The target is a KOW domain-containing protein from Intramacronucleata: MGKIMKPGRVVILLAGRHAGKKAIIVRQHDDGKKDKKFAHALVAGIERNPLKVTGRMSQKKIARRSKVKPFVKLVNYNHLMPTRYLVATEIDLKTSVSEDKLANKESRKQMKREVRKLFEEKYNNPAPKSDKTNHVGFFFKKLRF

The starting antibody Fv, with its heavy (HC) and light (LC) chains each numbered sequentially, is: VH: EVQLVESGGGLIQPGGSLRLSCAASGLTFSSNFMHWVRQAPGKGLEWVSVLHPNGRTRYADSVKGRFTISRNNSKNTLYLQMNSLRAEDTAIYYCARLFMGSLDSWGQGTLVTVSS VL: DIQMTQSPSSVSASVGDRVTITCRASQGDINFLAWYQQKPGKAPQLLIYAIDYRPSGVPPRFSGSGSGTDFTLTITSLQPEDFASYYCQQLSLSLLITFGGGTKVEIK

Predicted structure:
């Protein structure tokens, strides 16, 4: 089961506060760890998607509405649905996100700021539209179900 | 290990009602998508209903308005209330758990026969 | 809704044969596809998930492939225990599932 859960996999959360939200696997633990013996993953995702923008809006309003609210947490595999989308090369979270940064309030805040900056950079600078797979585009779309 | 055991099947006349149960161990319903799937004698698999972890429900068009999926989390039991039963509802009914995109755990099924 | 067209509906084959079963989706917005094996009188069992991933305990003679709307289950050397019915199941991005019509693999 572990090969589908790998860094860069876009997943949908199935339970908890972020149920229905999309995230990217940063690190998987297919066999668990000593302090968490079940399969789980460190994920970074979007709690609040950017709002729509139009050509009539001021640059200030466009900037405000283009913000992303991120989240970072450890999630049991039972609470994750993998998708066919993989964004490992487009959105690289390895240097910004780690489990040790979750232990401290200040390090969590800094980590989230870095994640937000990365997500907003990719949202505002999309890949060429000719690619039918559009993996990054899927990650930023609001999922309805 | 996840185990699912269905019960409550039987013979019922058209227009009648029946409630199926699915007792689970090794999982919690508030953390899992749970499905009912049926199979008429000699026929293929037909999806019936899903209960989301958050309580949202969906139904196949063939049963919409007649069937209700629900759960009791403290008893770890999933239910399918079937009303206004028709002959075409005759089938083995399975409960199943969706995990990582597929139905990886199935019960052994309970037979529902709708016949005069 | 996404409809799955599975073919053939049945196939007669001998031990050692290569068997190929196909599923075609009516739309390309499926997320993943799974295959199930069902022996008479038993519940279905997961055989292949996420298009081409084989669960632990499933023999390597079973393989899945495909993309877009077209998907295939292949049995490369049919064994006596493989005579069963096979079903594909799609999972949409909206988390709804549908099954193919099934394929009965029979001994020739």
């Amino acid at each position: 089961m572990g090969k589908i859960m790998k860094p860069g996999r876009v997943v949908i959360l199935l339970a908890g506060r972020h149920a229905g939200k999309k995230a990217i696997i940063v690190r998987q633990h297919d066999d668990g760890k000593k302090d968490k013996k079940f399969a789980h993953a460190l994920v970074a995702g979007i709690e609040r998607n950017p709002l729509k923008v139009t050509g009539r809006m001021s640059q200030k309003k466009i900037a405000r509405r283009s913000k992303v609210k991120p989240f970072v947490k450890l999630v049991n595999y039972n609470h994750l649905m993998p998708t066919r989308y993989l964004v490992a090369t487009e959105i690289d979270l390895k240097t910004s996100v780690s489990e040790d940064k979750l232990a401290n309030k200040e390090s969590r805040k800094q980590m989230k700021r870095e994640v937000r900056k990365l997500f907003e950079e990719k949202y505002n600078n999309p890949a060429p539209k000719s690619d039918k797979t559009n993996h990054v585009g899927f990650f930023f779309k609001k999922l309805r179900f | 290990e996840v185990q699912l055991v269905e019960s409550g099947g039987g013979l019922i006349q058209p227009g009648g009602s029946l409630r199926l149960s699915c007792a689970a161990s090794g999982l919690t319903f508030s953390s899992n998508f749970m499905h009912w799937v049926r199979q008429a004698p000699g026929k293929g698999l037909e999806w019936v209903s899903v209960l989301h972890p958050n309580g949202r429900t969906r139904y196949a068009d063939s049963v919409k308005g007649r069937f209700t999926i629900s759960r009791n989390n403290s008893k770890n039991t999933l239910y399918l209330q079937m009303n206004s039963l028709r002959a075409e509802d005759t089938a083995i009914y399975y409960c199943a758990r969706l995990f990582m995109g597929s139905l990886d755990s199935w019960g052994q099924g309970t037979l529902v026969t709708v016949s005069s | 809704d996404i409809q799955m067209t599975q073919s053939p509906s049945s196939v007669s084959a001998s031990v050692g044969d290569r068997v190929t079963i196909t599923c075609r989706a009516s739309q390309g917005d499926i997320n993943f596809l799974a295959w199930y094996q069902q022996k008479p009188g038993k519940a279905p069992q997961l055989l292949i998930y996420a298009i081409d991933y084989r669960p632990s305990g499933v023999p390597p003679r079973f393989s899945g492939s495909g993309s877009g709307t077209d998907f295939t289950l292949t049995i490369t050397s049919l064994q006596p225990e493989d005579f069963a019915s096979y079903y594909c199941q799609q999972l949409s991005l909206s988390l709804l599932i549908t099954f193919g019509g099934g394929t009965k693999v029979e001994i020739k």

All structures and binding effects described here are computed, and none has been measured.

The first variant combines HC F99L and LC L93Y. HC Phe99 packs against target Tyr77 and Asn78, and LC Leu93 against target Phe138. Predicted binding is essentially unchanged, so the starting Fv remains the working design. HC Leu99 keeps both partners, while LC Tyr93 lies against target Ile12, Met81, Leu143 and Phe145. Gains here and in CDR-H1 may be offset by the loss of LC Asn31's hydrogen bonds to the target backbone.

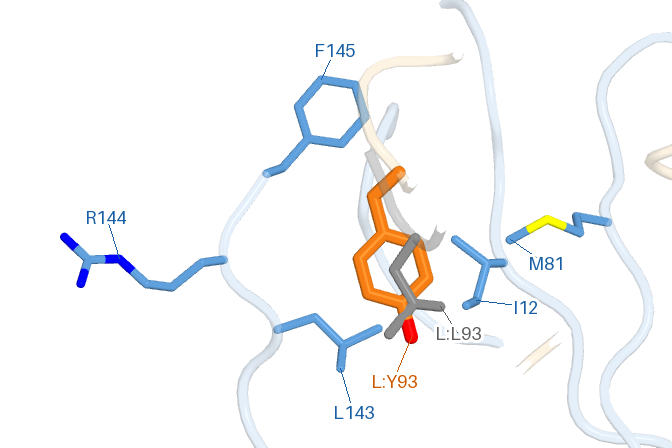
LC L93Y near target Ile12, Met81, Leu143 and Phe145, with the old side chain gray, the new one orange and target residues blue. Dashes in these pictures mark polar contacts in a single prediction; some don't hold up in repeat predictions, and the text doesn't count them.

HC H52F replaces a histidine that grazes target Phe145, and LC I30L an isoleucine whose backbone hydrogen-bonds to target Arg84. This variant is predicted to bind about as well and is not kept. HC Phe52 finds no steady partner, and LC Leu30 preserves the bond, as expected for a main-chain interaction.

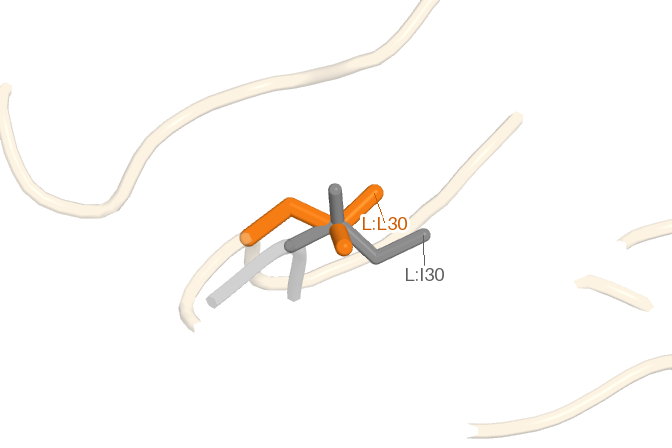
LC I30L, with no target residue close enough to be drawn.

HC M100F, HC G101F and LC Y49I come next. HC Met100 contacts target Met1, Met5, Tyr77 and Pro82, HC Gly101 brushes target Met81, and LC Tyr49 rests on target Met1. Together they are predicted to destabilize the complex and are dropped. HC Phe100 and LC Ile49 keep their partners, and HC Phe101 meets target Ile4, Met81 and Pro82. LC Phe32 loses target Ile4, suggesting that the added rings crowd the site.

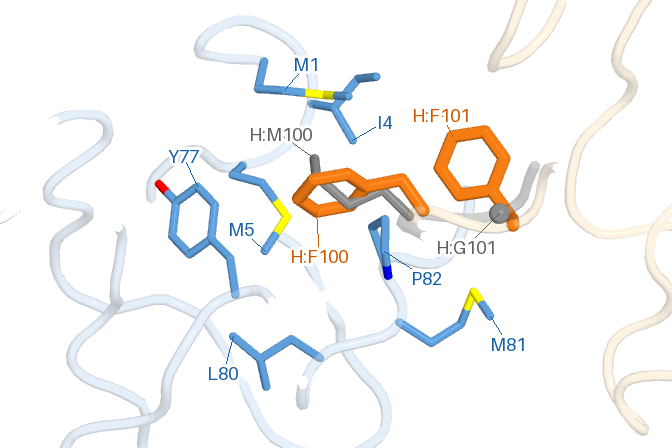
HC M100F and G101F with target Met5, Tyr77, Met81 and Pro82.

HC S31G removes a side chain lying against target His79, and LC Y53D a ring on target Lys3 and Ile4. No clear change in binding is predicted, and the working design stands. Both new residues make only glancing contact, so the original packing probably contributes little in this pose.

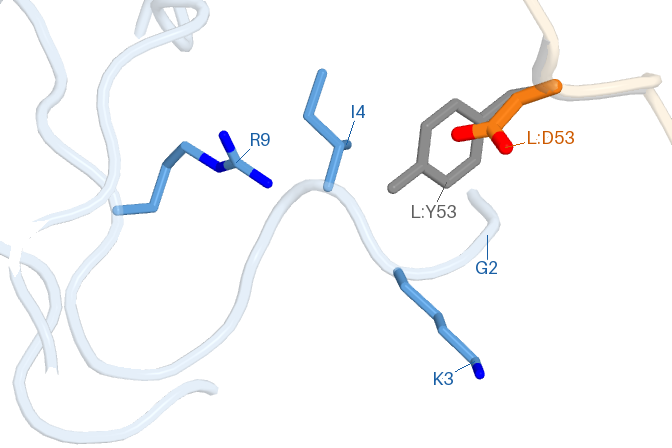
LC Y53D near target Lys3, Ile4 and Arg9.

HC M100L revisits the methionine on target Met1, Met5, Tyr77 and Pro82, alongside LC S92D, where the serine has no steady contact. The variant is predicted to bind better and becomes the working design. HC Leu100 retains all but target Met1, and LC Asp92 has no steady partner. The pose shifts: HC Ser31 and HC Asn32 hydrogen-bond to target Asn78, and HC Phe33 reaches target Ala15, while LC Asn31 loses its bonds. The new seating may explain the gain, but neither replacement is isolated.

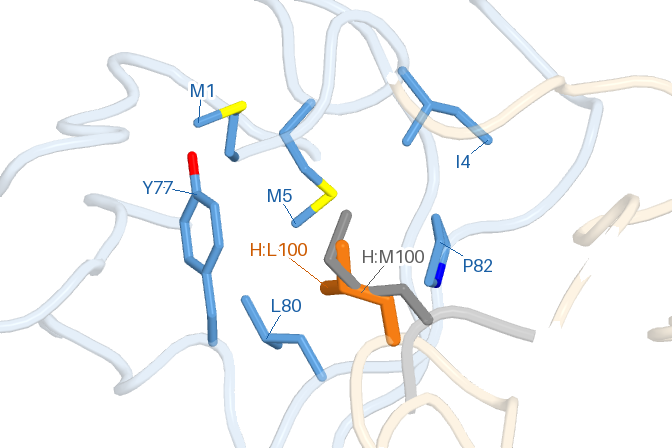
HC M100L with target Met5, Tyr77 and Pro82.

In HC S31D with LC L96R, the serine's backbone hydrogen-bonds to target Asn78 and His79, and the leucine has no steady partner. The pair is predicted to stabilize the complex and is carried forward. HC Asp31 keeps the bond to target Asn78, LC Arg96 makes no lasting contact, and HC His52 gains target Ala15. These small changes do not readily explain the improvement.

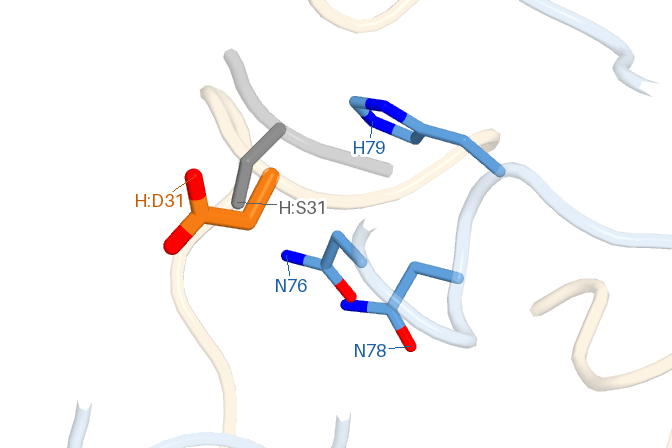
HC S31D beside target Asn78 and His79.

LC I51A and LC L91V shorten side chains that pack on target Arg84 and Met81, respectively. A weaker binder is expected, and neither is kept. LC Ala51 loses contact, though LC Val91 still reaches target Met81. The pose moves, costing the heavy chain its side-chain bond to target Asn78 and its packing on target Ala15. The longer residues may help seat the Fv.

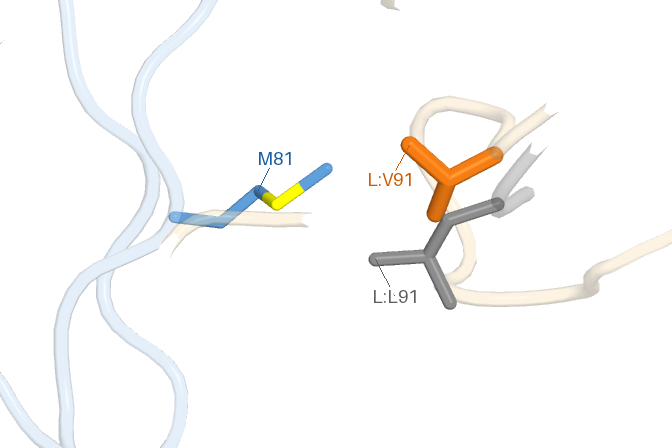
LC L91V with target Met81, the old binder laid onto the new pose.

HC D31T alters the residue whose backbone bonds to target Asn78. It comes with LC Y53I, where the tyrosine now packs on target Met1 and Ile4 and hydrogen-bonds to target Arg9. This variant is predicted to bind worse and is discarded. HC Thr31 keeps the backbone bond, but LC Ile53 holds only target Ile4. Losing the ring's reach or the aspartate's charge could be responsible.

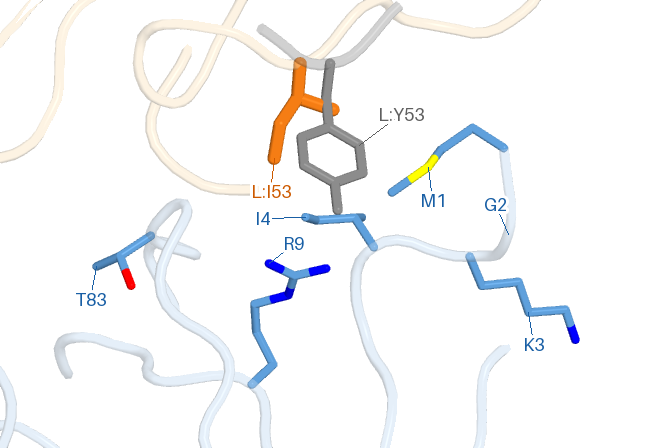
LC Y53I near target Met1, Ile4 and Arg9.

The next variant carries HC F33M, at a ring on target Leu14 and Ala15, and LC I51R, at the isoleucine on target Arg84. Its predicted effect is neutral, leaving the working design unchanged. HC Met33 keeps only target Leu14, and LC Arg51 has no steady partner. In a shifted pose, new CDR-H2 contacts with target Ala15, His79 and Phe145 may compensate for lost bonds to target Asn78.

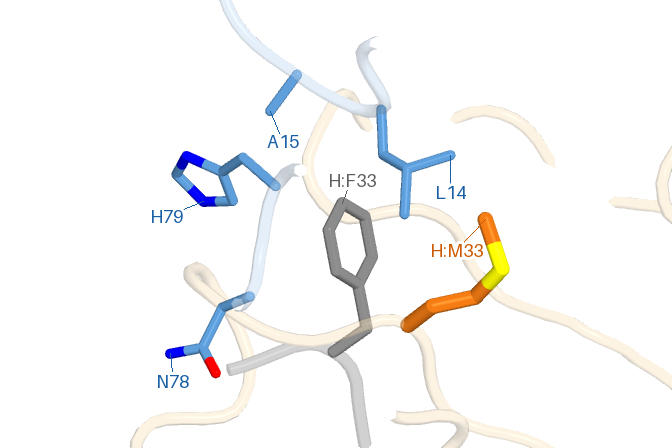
HC F33M with target Leu14, Ala15 and His79.

HC L100V shortens the leucine on target Met5, Tyr77 and Pro82, while LC Y53K replaces the tyrosine on target Met1, Ile4 and Arg9. The combination is predicted to destabilize the complex severely and is set aside. HC Val100 no longer reaches target Tyr77, and LC Lys53 only skims target Gly2 and Ile4. Both sites lose packing, and the lysine may also be repelled by nearby target Arg9.

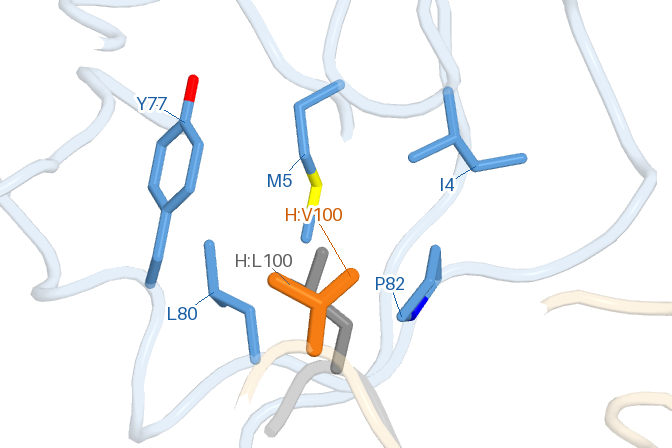
HC L100V with target Met5, Tyr77 and Pro82.

HC L100M restores methionine at the same site, together with LC L95S, which removes a leucine resting on target Leu14. The variant is expected to be an equally strong binder and is not adopted. HC Met100 matches the leucine's contacts, while LC Ser95 makes no steady ones. Either long aliphatic side chain apparently suits HC 100, and the LC Leu95 contact seems dispensable.

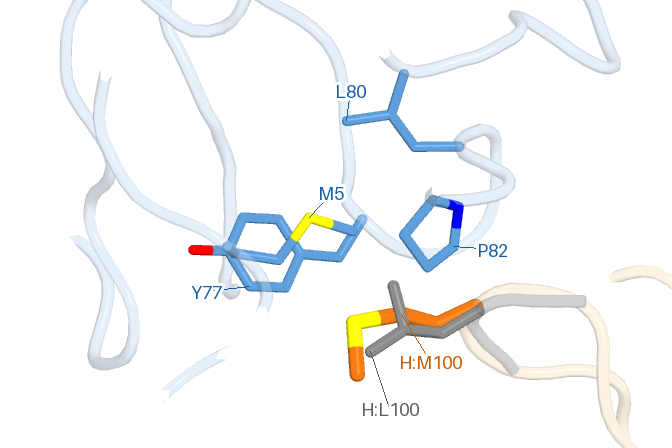
HC L100M with target Met5, Tyr77 and Pro82.

HC P53V, HC D104S and LC Y53F are tested together. HC Pro53 grazes target His79, HC Asp104 has no steady partner, and LC Tyr53 contacts target Met1, Ile4 and Arg9. The result is expected to be a stronger binder and becomes the working design. LC Phe53 gives up the hydrogen bond but packs against target Ile4, Arg9 and Arg84. HC Val53 stays peripheral and HC Ser104 out of contact. Elsewhere, HC His52 bonds to the backbone of target Leu14 and HC Arg97 to target Asn78. Removing the aspartate may free that arginine, although credit cannot be divided.

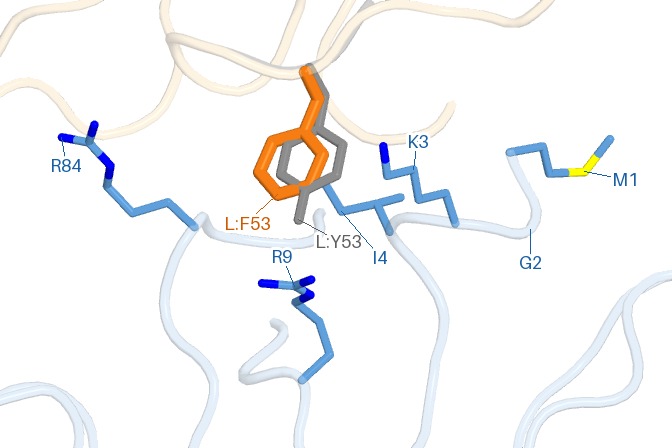
LC Y53F with target Ile4, Arg9 and Arg84.

HC L100G removes the side chain on target Met5, Tyr77 and Pro82, and LC F32L replaces a ring on target Ile12, Met81 and Thr83. This variant is predicted to bind far worse and is dropped. HC Gly100 just brushes target Pro82, and LC Leu32 keeps only target Met81. Lost hydrophobic burial at both sites is the likely cause.

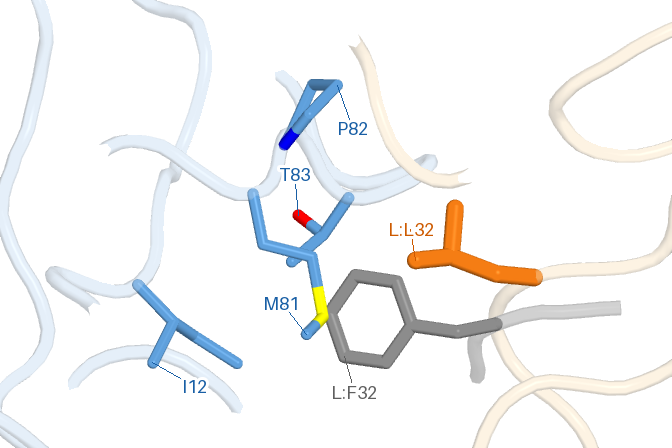
LC F32L with target Ile12, Met81 and Thr83.

HC N32Y replaces an asparagine hydrogen-bonded to target Asn78, and LC A50M an alanine lightly touching target Ile4, Pro82 and Arg84. The pair is predicted to destabilize the complex and is not retained. HC Tyr32 merely packs on target Asn78, and LC Met50 meets target Ile4, Pro82 and Thr83. HC Arg97 also loses its bond, and the salt bridge from LC Asp52 to target Arg84 disappears. Added bulk seems a poor trade for these polar links.

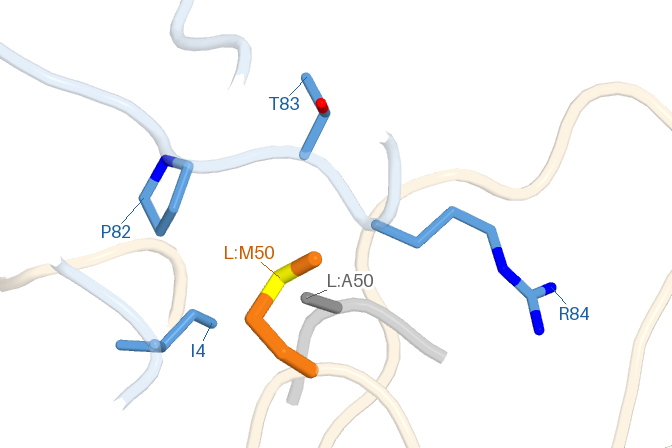
LC A50M with target Ile4, Pro82, Thr83 and Arg84.

HC G101L adds a side chain where glycine skims target Leu80, Met81 and Pro82. LC L93I changes a leucine now on target Ile12, Leu143 and Phe145. A much weaker binder is expected, so both are discarded. HC Leu101 packs on target Met81 and Pro82, but HC Leu100 loses target Tyr77 and Pro82, and LC Ile93 loses target Leu143. As with phenylalanine, bulk at HC 101 appears to displace its neighbors.

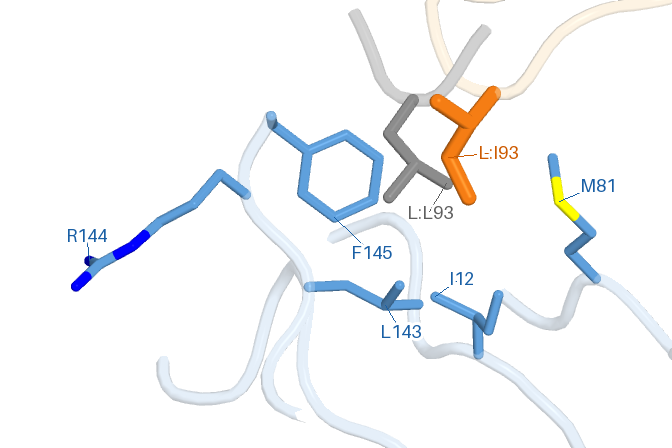
LC L93I with target Ile12, Leu143 and Phe145.

LC F53Y returns a hydroxyl to the ring on target Ile4, Arg9 and Arg84, and LC L91A trims the leucine on target Met81. The variant is predicted to bind worse, and the working design holds. LC Tyr53 regains its bond to target Arg9 but leaves target Arg84, while LC Ala91 loses contact. Both shortenings of LC Leu91 accompany a decline, suggesting that its length matters, though neither is tested alone.

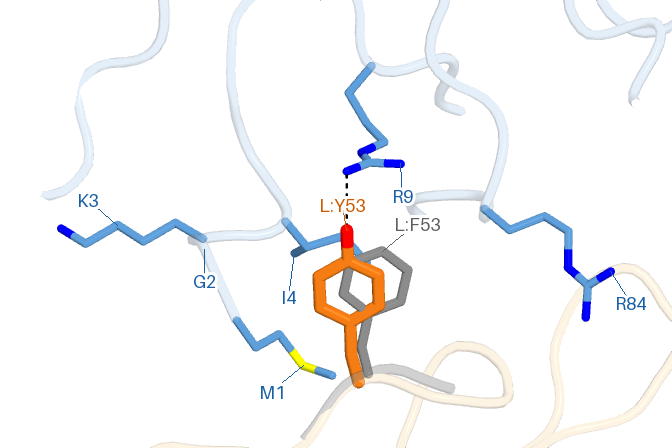
LC F53Y with target Met1, Ile4, Arg9 and Arg84.

HC R97K, HC L100A and LC A50K alter the arginine bonded to target Asn78, the leucine on target Met5, Tyr77 and Pro82, and the alanine near target Ile4, Pro82 and Arg84. They are predicted to destabilize the complex greatly and are not kept. In a shifted pose, HC Lys97 has no steady partner, HC Ala100 forms a backbone bond with target Asn78, and LC Lys50 grazes target Tyr77 and Asn78. Vacating the leucine's hydrophobic site probably contributes.

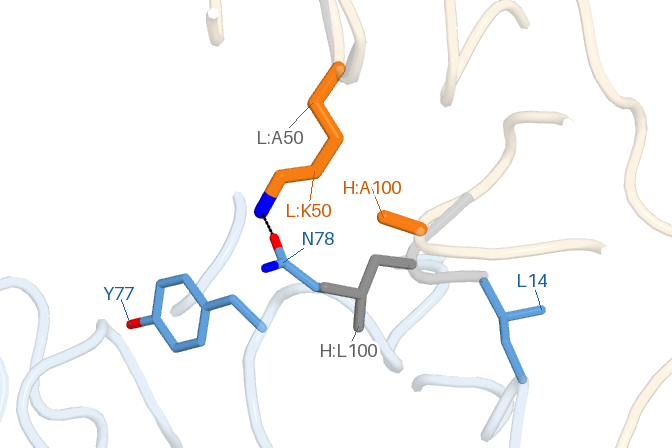
HC L100A and LC A50K near target Leu14, Tyr77 and Asn78, the old binder laid onto the new pose.

The best design carries HC S31D, P53V, M100L and D104S with LC Y53F, S92D and L96R. It is predicted to bind far better than the starting Fv, with a confidently modelled interface: VH: EVQLVESGGGLIQPGGSLRLSCAASGLTFSDNFMHWVRQAPGKGLEWVSVLHVNGRTRYADSVKGRFTISRNNSKNTLYLQMNSLRAEDTAIYYCARLFLGSLSSWGQGTLVTVSS VL: DIQMTQSPSSVSASVGDRVTITCRASQGDINFLAWYQQKPGKAPQLLIYAIDFRPSGVPPRFSGSGSGTDFTLTITSLQPEDFASYYCQQLDLSLRITFGGGTKVEIK

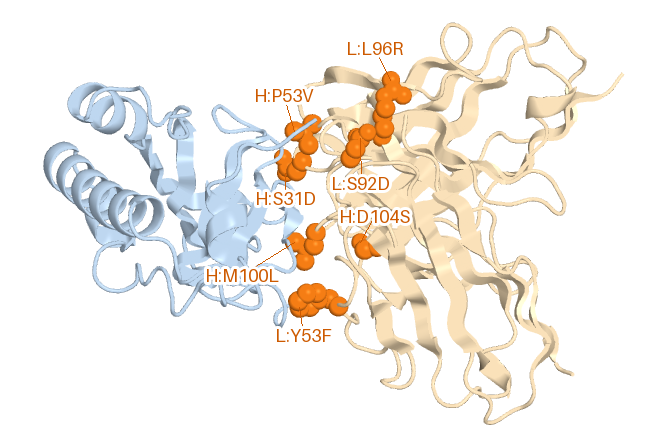
The final complex, with the target pale blue, the binder pale orange and side chains that differ from the start as orange spheres.

The predictions favor a hydrophobic center flanked by polar anchors. Target Met5, Tyr77 and Pro82 call for leucine or methionine at HC 100. Target Met81 and Ile12 are well covered by LC Phe32, helped by LC Leu91 and LC Leu93, respectively. Target Asn78 takes hydrogen bonds from HC Asn32, HC Arg97 and the backbone of HC Asp31. Target Arg84 suits an acidic partner at LC 52 and, with target Ile4 and Arg9, a phenylalanine at LC 53, although that position tolerates aspartate in the starting pose.

The models disfavor small residues at HC 100, shortening LC Leu91, and enlarging HC Gly101 or LC Ala50, even when the larger side chain adds contacts. Because every variant combines replacements, these preferences are inferred from patterns across variants.